# Fitting a helical minibinder to the loops and acidic strands of a ferredoxin

A protein surface that sets carboxylates beside exposed nonpolar groups poses a chemical problem: a binder has to cover the greasy parts without stripping water from charges that it cannot pair. The target here, the 3-phenylpropionate/trans-cinnamate dioxygenase ferredoxin subunit from Bacillales, presented such a surface to a helical minibinder of 67 residues.

Target sequence: MQHTEGSNPVSDNAYIYVCSSSELEEDDLFECEIGTETVVVGRGEGNVYAVQGICSHAYAELADGELDGTCLTCPLHFACFDIRDGSVLEGPADTPLQVYKAIEADGSIWVSRERG

Starting binder: PSKYERIMERIRRAGRMTPDELRGFMAEMRRAATRGEFTPEQRLAQFRAFMPTFRVARRKAREAAAQ

All structures and binding effects described here, however plausible, were computed rather than measured. Each variant was made from the current lead, the best design up to that point, and compared with it. Replacements always refer to the binder.

## Helices 2 and 3 and the target's loops

The first variant, Thr34→Gln/Arg48→Ala, was predicted to bind more weakly than the start. It lengthened a polar side chain on helix 2 and removed a positive charge from helix 3. Neither design could be placed reliably on the target, so no contacts explained the difference, and the start remained the current lead.

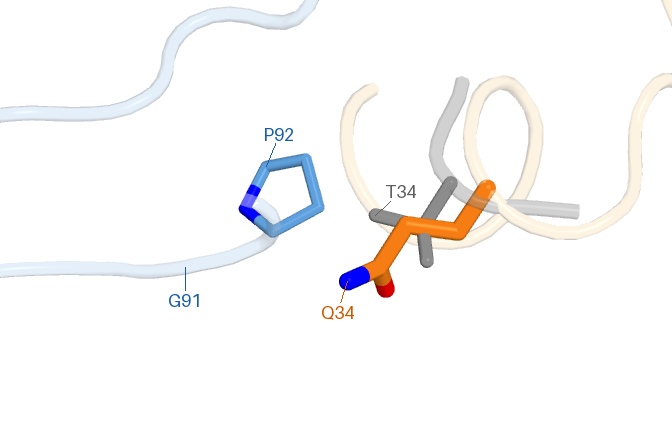
Thr34→Gln near target Gly91 and Pro92, with the old binder laid onto the new pose; in close-ups the old side chain is gray, the new one orange and target residues blue. These views use one predicted model apiece and draw its polar contacts as dashes; the description keeps to bonds found in a majority of the models.

With Met26→Phe/Pro40→Ala, the modelled interface improved. The binder now took up a defined position, with Phe26 against target Phe78 and Ala40 grazing target Leu76. Aromatic packing may have helped, as may exchanging proline for helix-friendly alanine, but their contributions were not separated. Both replacements were carried forward.

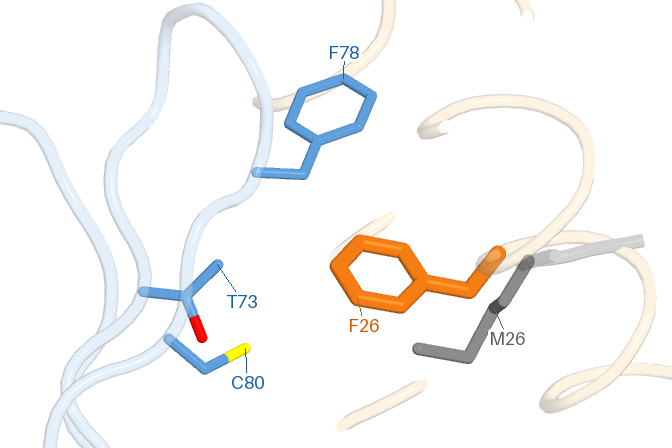
Met26→Phe with target Thr73, Phe78 and Cys80, the old binder laid onto the new pose.

Arg43→Val sharply decreased predicted affinity. On helix 3, Arg43 had lain against target Leu76 and hydrogen-bonded to its backbone, whereas the variant had no dependable placement. Valine's side chain cannot make that bond, and its branching near the backbone suits helices poorly, so either property could have mattered.

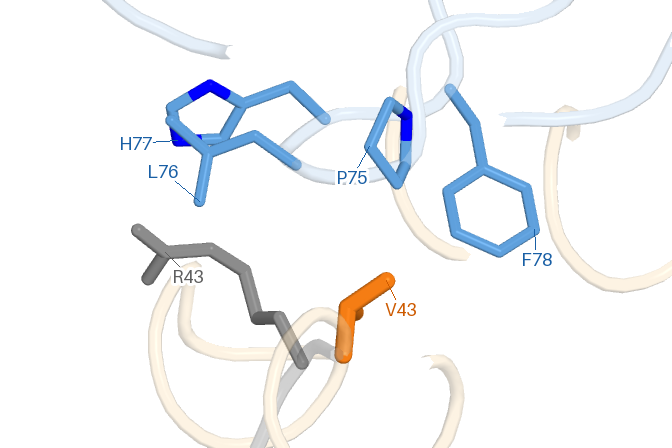
Arg43→Val beside target Pro75, Leu76, His77 and Phe78.

Arg30→Asn, on helix 2, came out behind in the prediction. Arg30 had packed against target Phe78, Glu90 and Pro92, donating a hydrogen bond to the Phe78 backbone and forming a salt bridge with Glu90. Short, neutral asparagine probably could not span these partners, and the binder's position became uncertain.

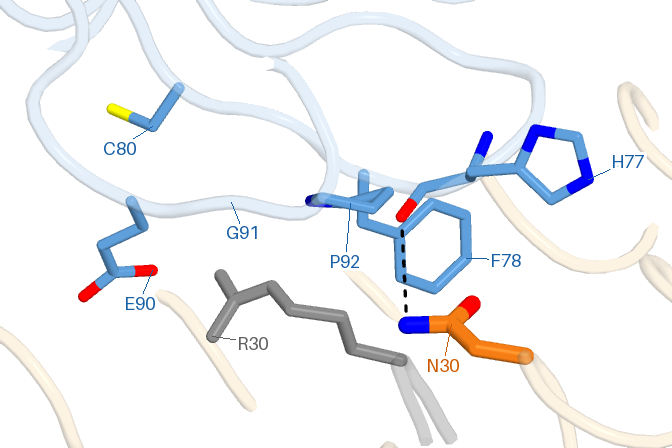
Arg30→Asn among target His77, Phe78, Glu90 and Pro92.

Reversing the charge with Arg30→Glu was predicted to impair binding severely. No clear binding mode remained. Glutamate cannot donate arginine's hydrogen bond, and it would probably be repelled by target Glu90.

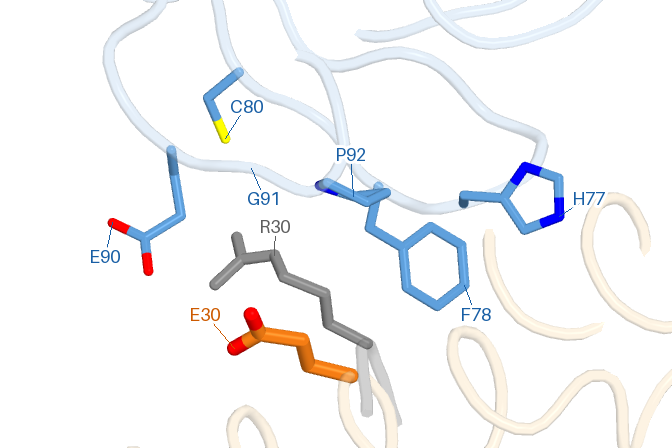
Arg30→Glu laid onto the earlier pose, near target Phe78, Glu90 and Pro92.

## Between the loops and the acidic strands

The Ala40→Phe/Arg55→His variant was predicted to bind much more weakly and lacked a settled orientation. Ala40 had only brushed target Leu76, while Arg55 had formed salt bridges with target Asp27 and Glu66 and touched Asp68. Shorter, mostly neutral histidine would serve those acids poorly, although added bulk at position 40 could also have been responsible.

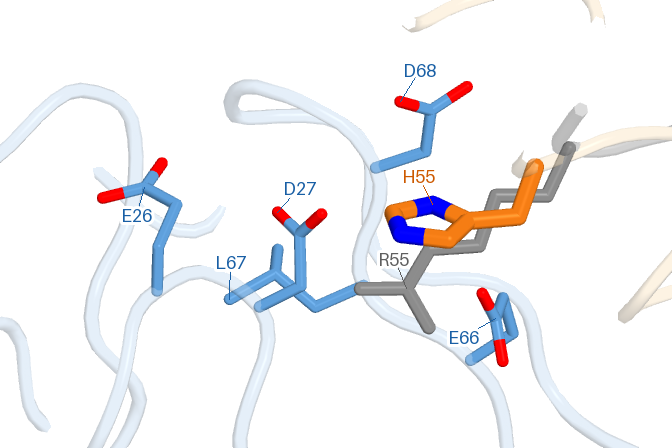
Arg55→His facing target Asp27, Glu66, Leu67 and Asp68.

Under Ala33→Leu/Arg62→Ala, the modelled interface deteriorated greatly. Ala33 had rested on target His77, and Arg62 had paired with target Asp68, but the variant's contacts could not be assigned reliably. Crowding at the histidine, loss of the salt bridge or both may have been the cause.

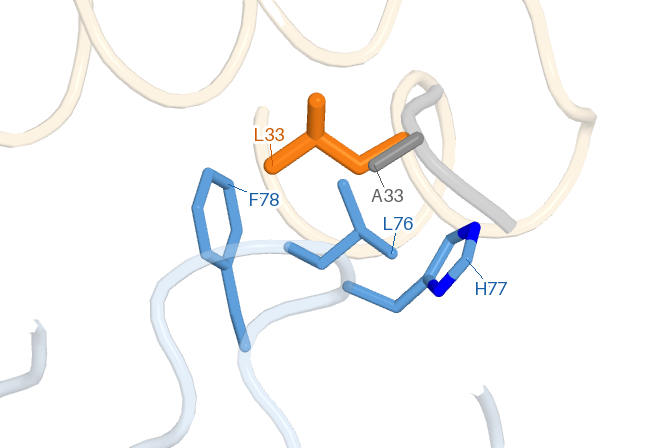
Ala33→Leu laid onto the earlier pose, beside target Leu76, His77 and Phe78.

Arg30→Tyr fell far behind in the prediction, with no trustworthy placement. Tyrosine offers packing surface and a hydrogen-bond donor, yet its rigid, neutral ring apparently could not reproduce arginine's flexible reach to the backbone of target Phe78 and the carboxylate of Glu90.

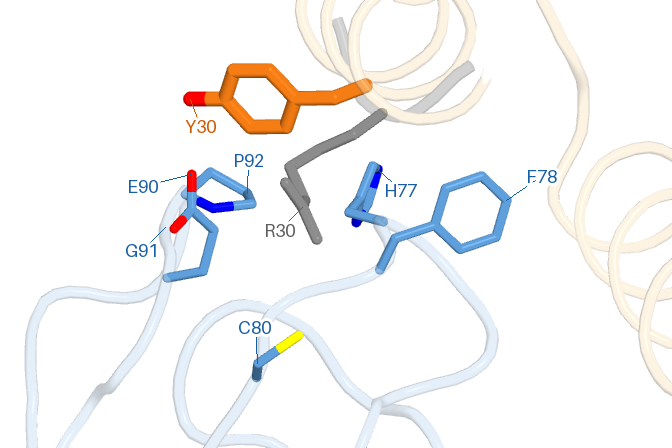
Arg30→Tyr laid onto the earlier pose, near target Phe78, Glu90 and Pro92.

Arg43→Ser increased predicted affinity and entered the current lead. Serine still touched target Leu76 but gave up the backbone hydrogen bond. Elsewhere, binder Thr34 gained packing against target Pro92, and binder Arg58 a salt bridge with target Glu66. The hydrogen bond was therefore dispensable, suggesting that valine's problem had been its branched, nonpolar character. A small polar residue may have let the helices settle more favorably.

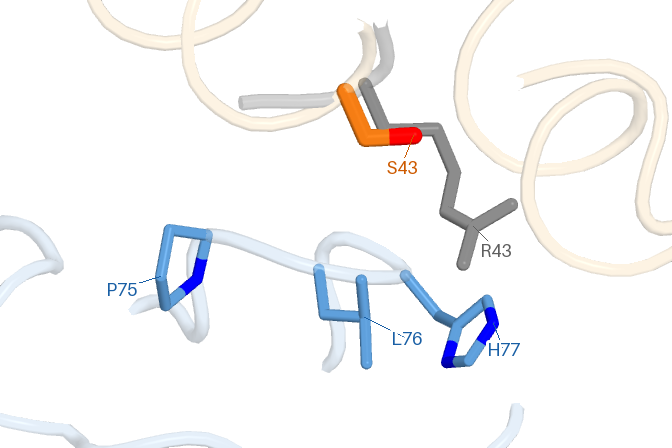
Arg43→Ser beside target Pro75, Leu76 and His77.

Met51→Arg was predicted to weaken binding greatly. Met51, in the middle of helix 3, had lain against target Glu66, and the variant lost its defined position. Although arginine might seem a natural partner for glutamate, this spot may depend on neutral packing against the glutamate's carbon atoms.

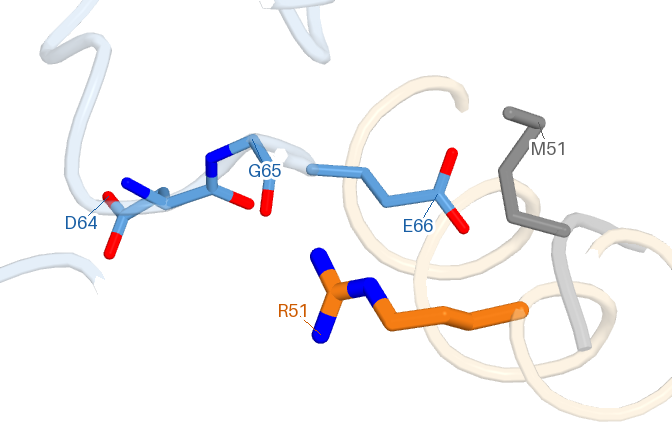
Met51→Arg laid onto the earlier pose, near target Asp64, Gly65 and Glu66.

Predicted affinity also dropped steeply with Ala33→Val. The contact between alanine and target His77 gave way to an uncertain arrangement. Valine adds only two methyl groups, which suggests very little spare room here, though its lower helix propensity may have contributed.

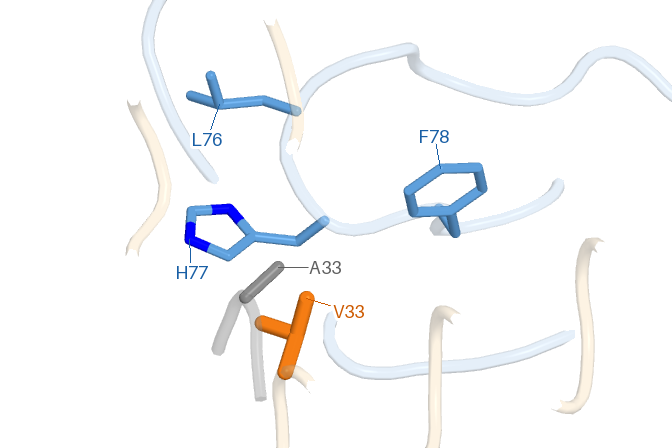
Ala33→Val beside target Leu76, His77 and Phe78.

Met51→Glu came out far behind in the prediction and could not be placed with confidence. It would have set a carboxylate where methionine had touched target Glu66. Repulsion is plausible, but because both charges fared badly here, loss of nonpolar packing is the simpler shared explanation.

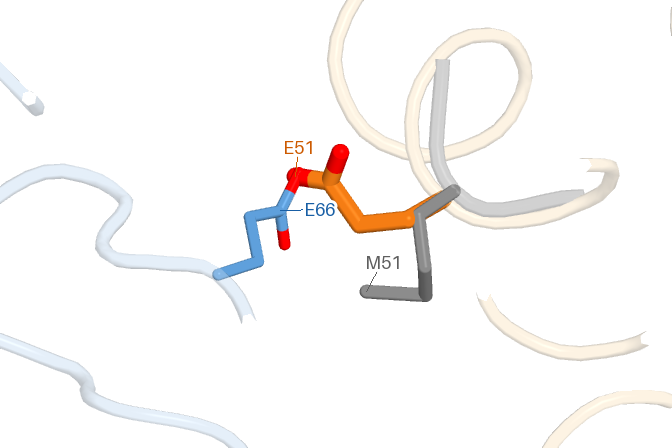
Met51→Glu laid onto the earlier pose, next to target Glu66.

## Around target Leu76 and His77

The Leu44→Lys variant was predicted to bind more tightly and became the current lead. Leucine had contacted target Pro75, whereas lysine lay against Leu76, and binder Arg55 lost its packing on target Asp27. Lysine can pack with its carbon chain while leaving its amine in water, and its charge may suit this acidic target. No new salt bridge appeared, however, so the contacts did not clearly explain the gain.

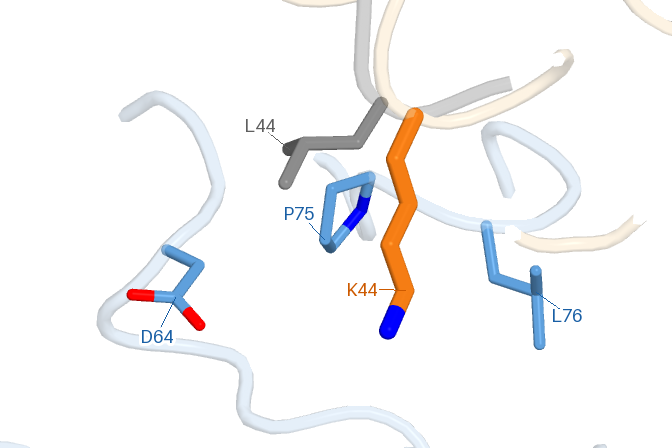
Leu44→Lys with target Asp64, Pro75 and Leu76.

Ala40→Asp caused a large decrease in predicted affinity. Aspartate made fuller contact with target Leu76 than alanine had, and binder Arg30 regained a salt bridge with target Glu90 that had lapsed in the current lead. The cost of pressing a carboxylate against a nonpolar side chain may have outweighed both additions.

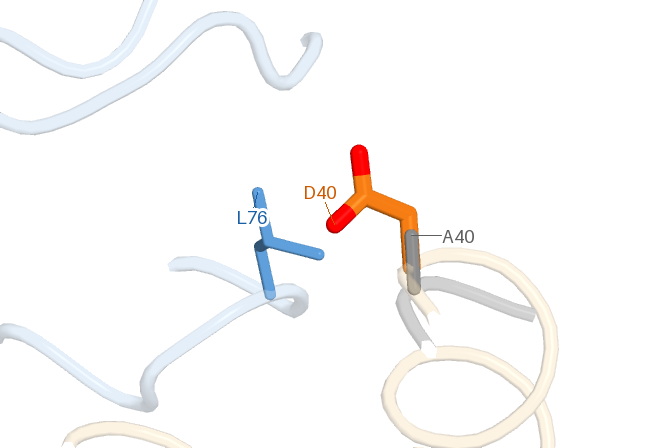
Ala40→Asp next to target Leu76.

Ala33→Ser/Thr34→Tyr was predicted to impair binding heavily. Ser33 kept the contact with target His77 and added a hydrogen bond to the Leu76 backbone, while Tyr34 touched target Pro92 as threonine had. These contacts did not account for the loss. Burying a hydroxyl or accommodating a large ring might have been costly, but neither replacement was tested alone.

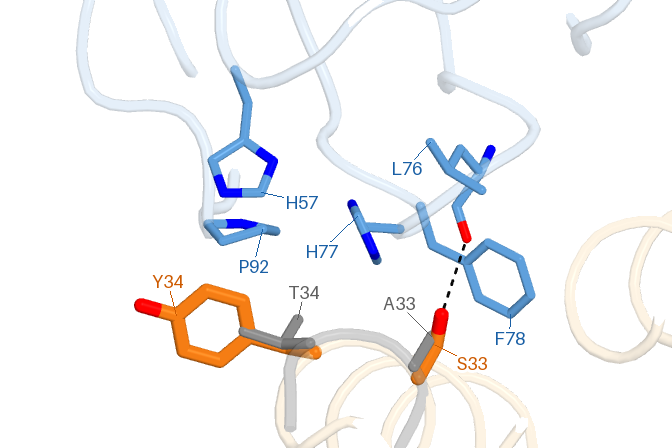
Ala33→Ser/Thr34→Tyr with target His57, Leu76, His77, Phe78 and Pro92.

## Around target Glu66

The modelled interface improved with Pro19→Leu/Arg55→Lys, and both replacements were kept. In the preceding lead, Arg55 had packed and formed a salt bridge with target Glu66. Lys55 paired with target Asp27 instead, lay against Asp27, Glu66 and Asp68, and hydrogen-bonded to the Leu67 backbone. Its compact amine may fit this cluster better. Position 19 made no lasting target contact in either design, but an effect on helix 2 could not be excluded.

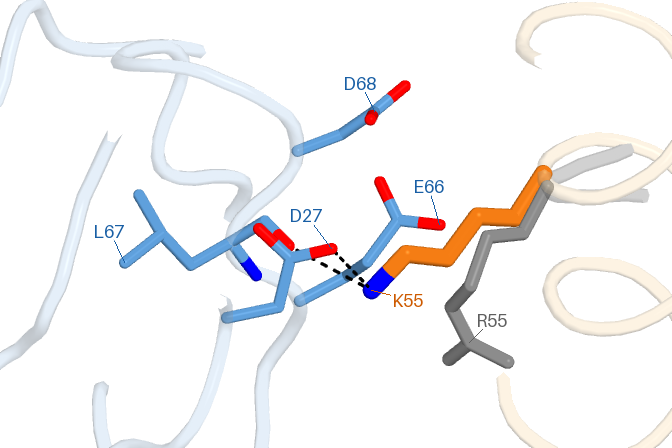
Arg55→Lys among target Asp27, Glu66, Leu67 and Asp68.

Phe47→Thr/Arg62→Lys left the binder far behind in the prediction, without a clear binding mode. Phe47 had covered target Gly65, Glu66, Thr73, Cys74, Pro75 and Phe78, and Arg62 had formed a salt bridge with target Asp68. Since lysine preserves the charge, the missing ring was the likelier cause, though this pair could not establish it.

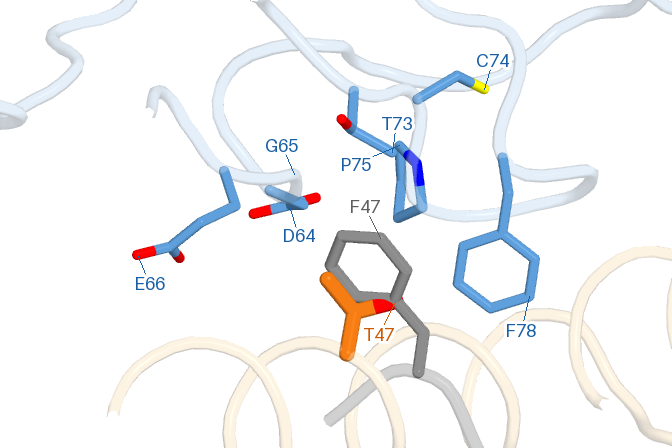
Phe47→Thr with target Gly65, Glu66, Thr73, Cys74, Pro75 and Phe78.

On its own, Phe47→Val was predicted to weaken binding drastically, and the placement again became unreliable. Valine is nonpolar but probably too short to stretch from target Glu66 to Phe78 as the ring had done. Hydrophobicity alone appeared insufficient.

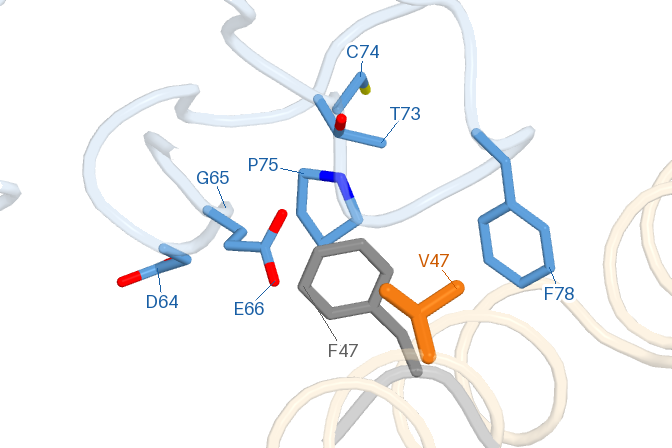
Phe47→Val laid onto the earlier pose, near target Glu66, Thr73, Pro75 and Phe78.

With Arg30→Trp/Lys55→Tyr, predicted affinity decreased. Arg30 had engaged target Phe78, Glu90 and Pro92, and Lys55 the acidic cluster, but the variant adopted a different pose. Trp30 lay against target Ala14, Ile16, Ile34 and Gly35, while Tyr55 touched target Val18, Phe30 and Cys32 and hydrogen-bonded to the Tyr17 backbone. The aromatic pair apparently favored another nonpolar surface, so its contacts said little about the original site.

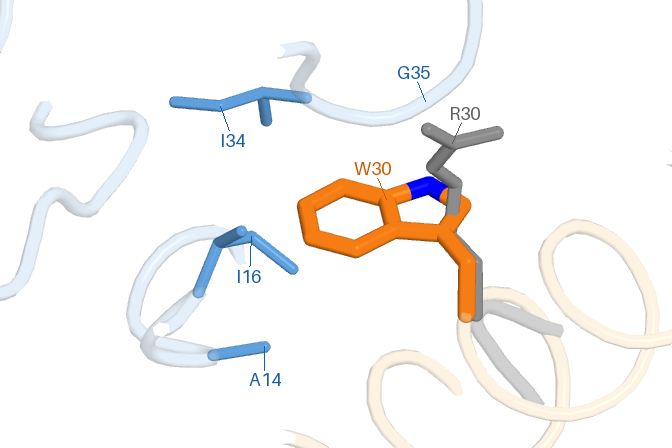
Arg30→Trp with target Ala14, Ile16, Ile34 and Gly35, the old binder laid onto the new pose.

## The whole interface

The best design was the lead that emerged from Pro19→Leu/Arg55→Lys, which also carried Met26→Phe, Pro40→Ala, Arg43→Ser and Leu44→Lys. It came out far ahead of the start in the prediction, with a confidently modelled interface.

Final binder: PSKYERIMERIRRAGRMTLDELRGFFAEMRRAATRGEFTAEQSKAQFRAFMPTFKVARRKAREAAAQ

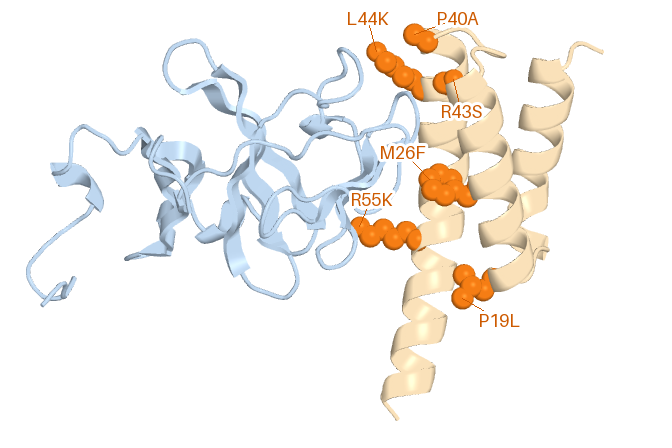
The final complex, with the target pale blue, the binder pale orange and side chains that differ from the start as orange spheres.

On helix 2, the predictions favor nonpolar cover for target Phe78, supplied by binder Phe26 and Met29. They also favor arginine at position 30, reaching the backbone of target Phe78 and lying along Glu90 and Pro92. Small Ala33 suits the approach to target His77, with binder Thr34 resting on target Pro92.

On helix 3, they favor a broad aromatic ring at position 47 and neutral methionine at 51. Near target Leu76, the preferred binder residues are alanine at 40, serine at 43 and lysine at 44. Farther along, binder Lys55, Arg58 and Arg62 supply positive partners for target Asp27, Glu66 and Asp68.

The predictions argue against valine at 33 or 43, a small side chain at 47, asparagine or tyrosine at 30, and acids at 30, 40 or 51. Even on this acidic target, positive charge is favored only in the right places, and position 51 is best left uncharged.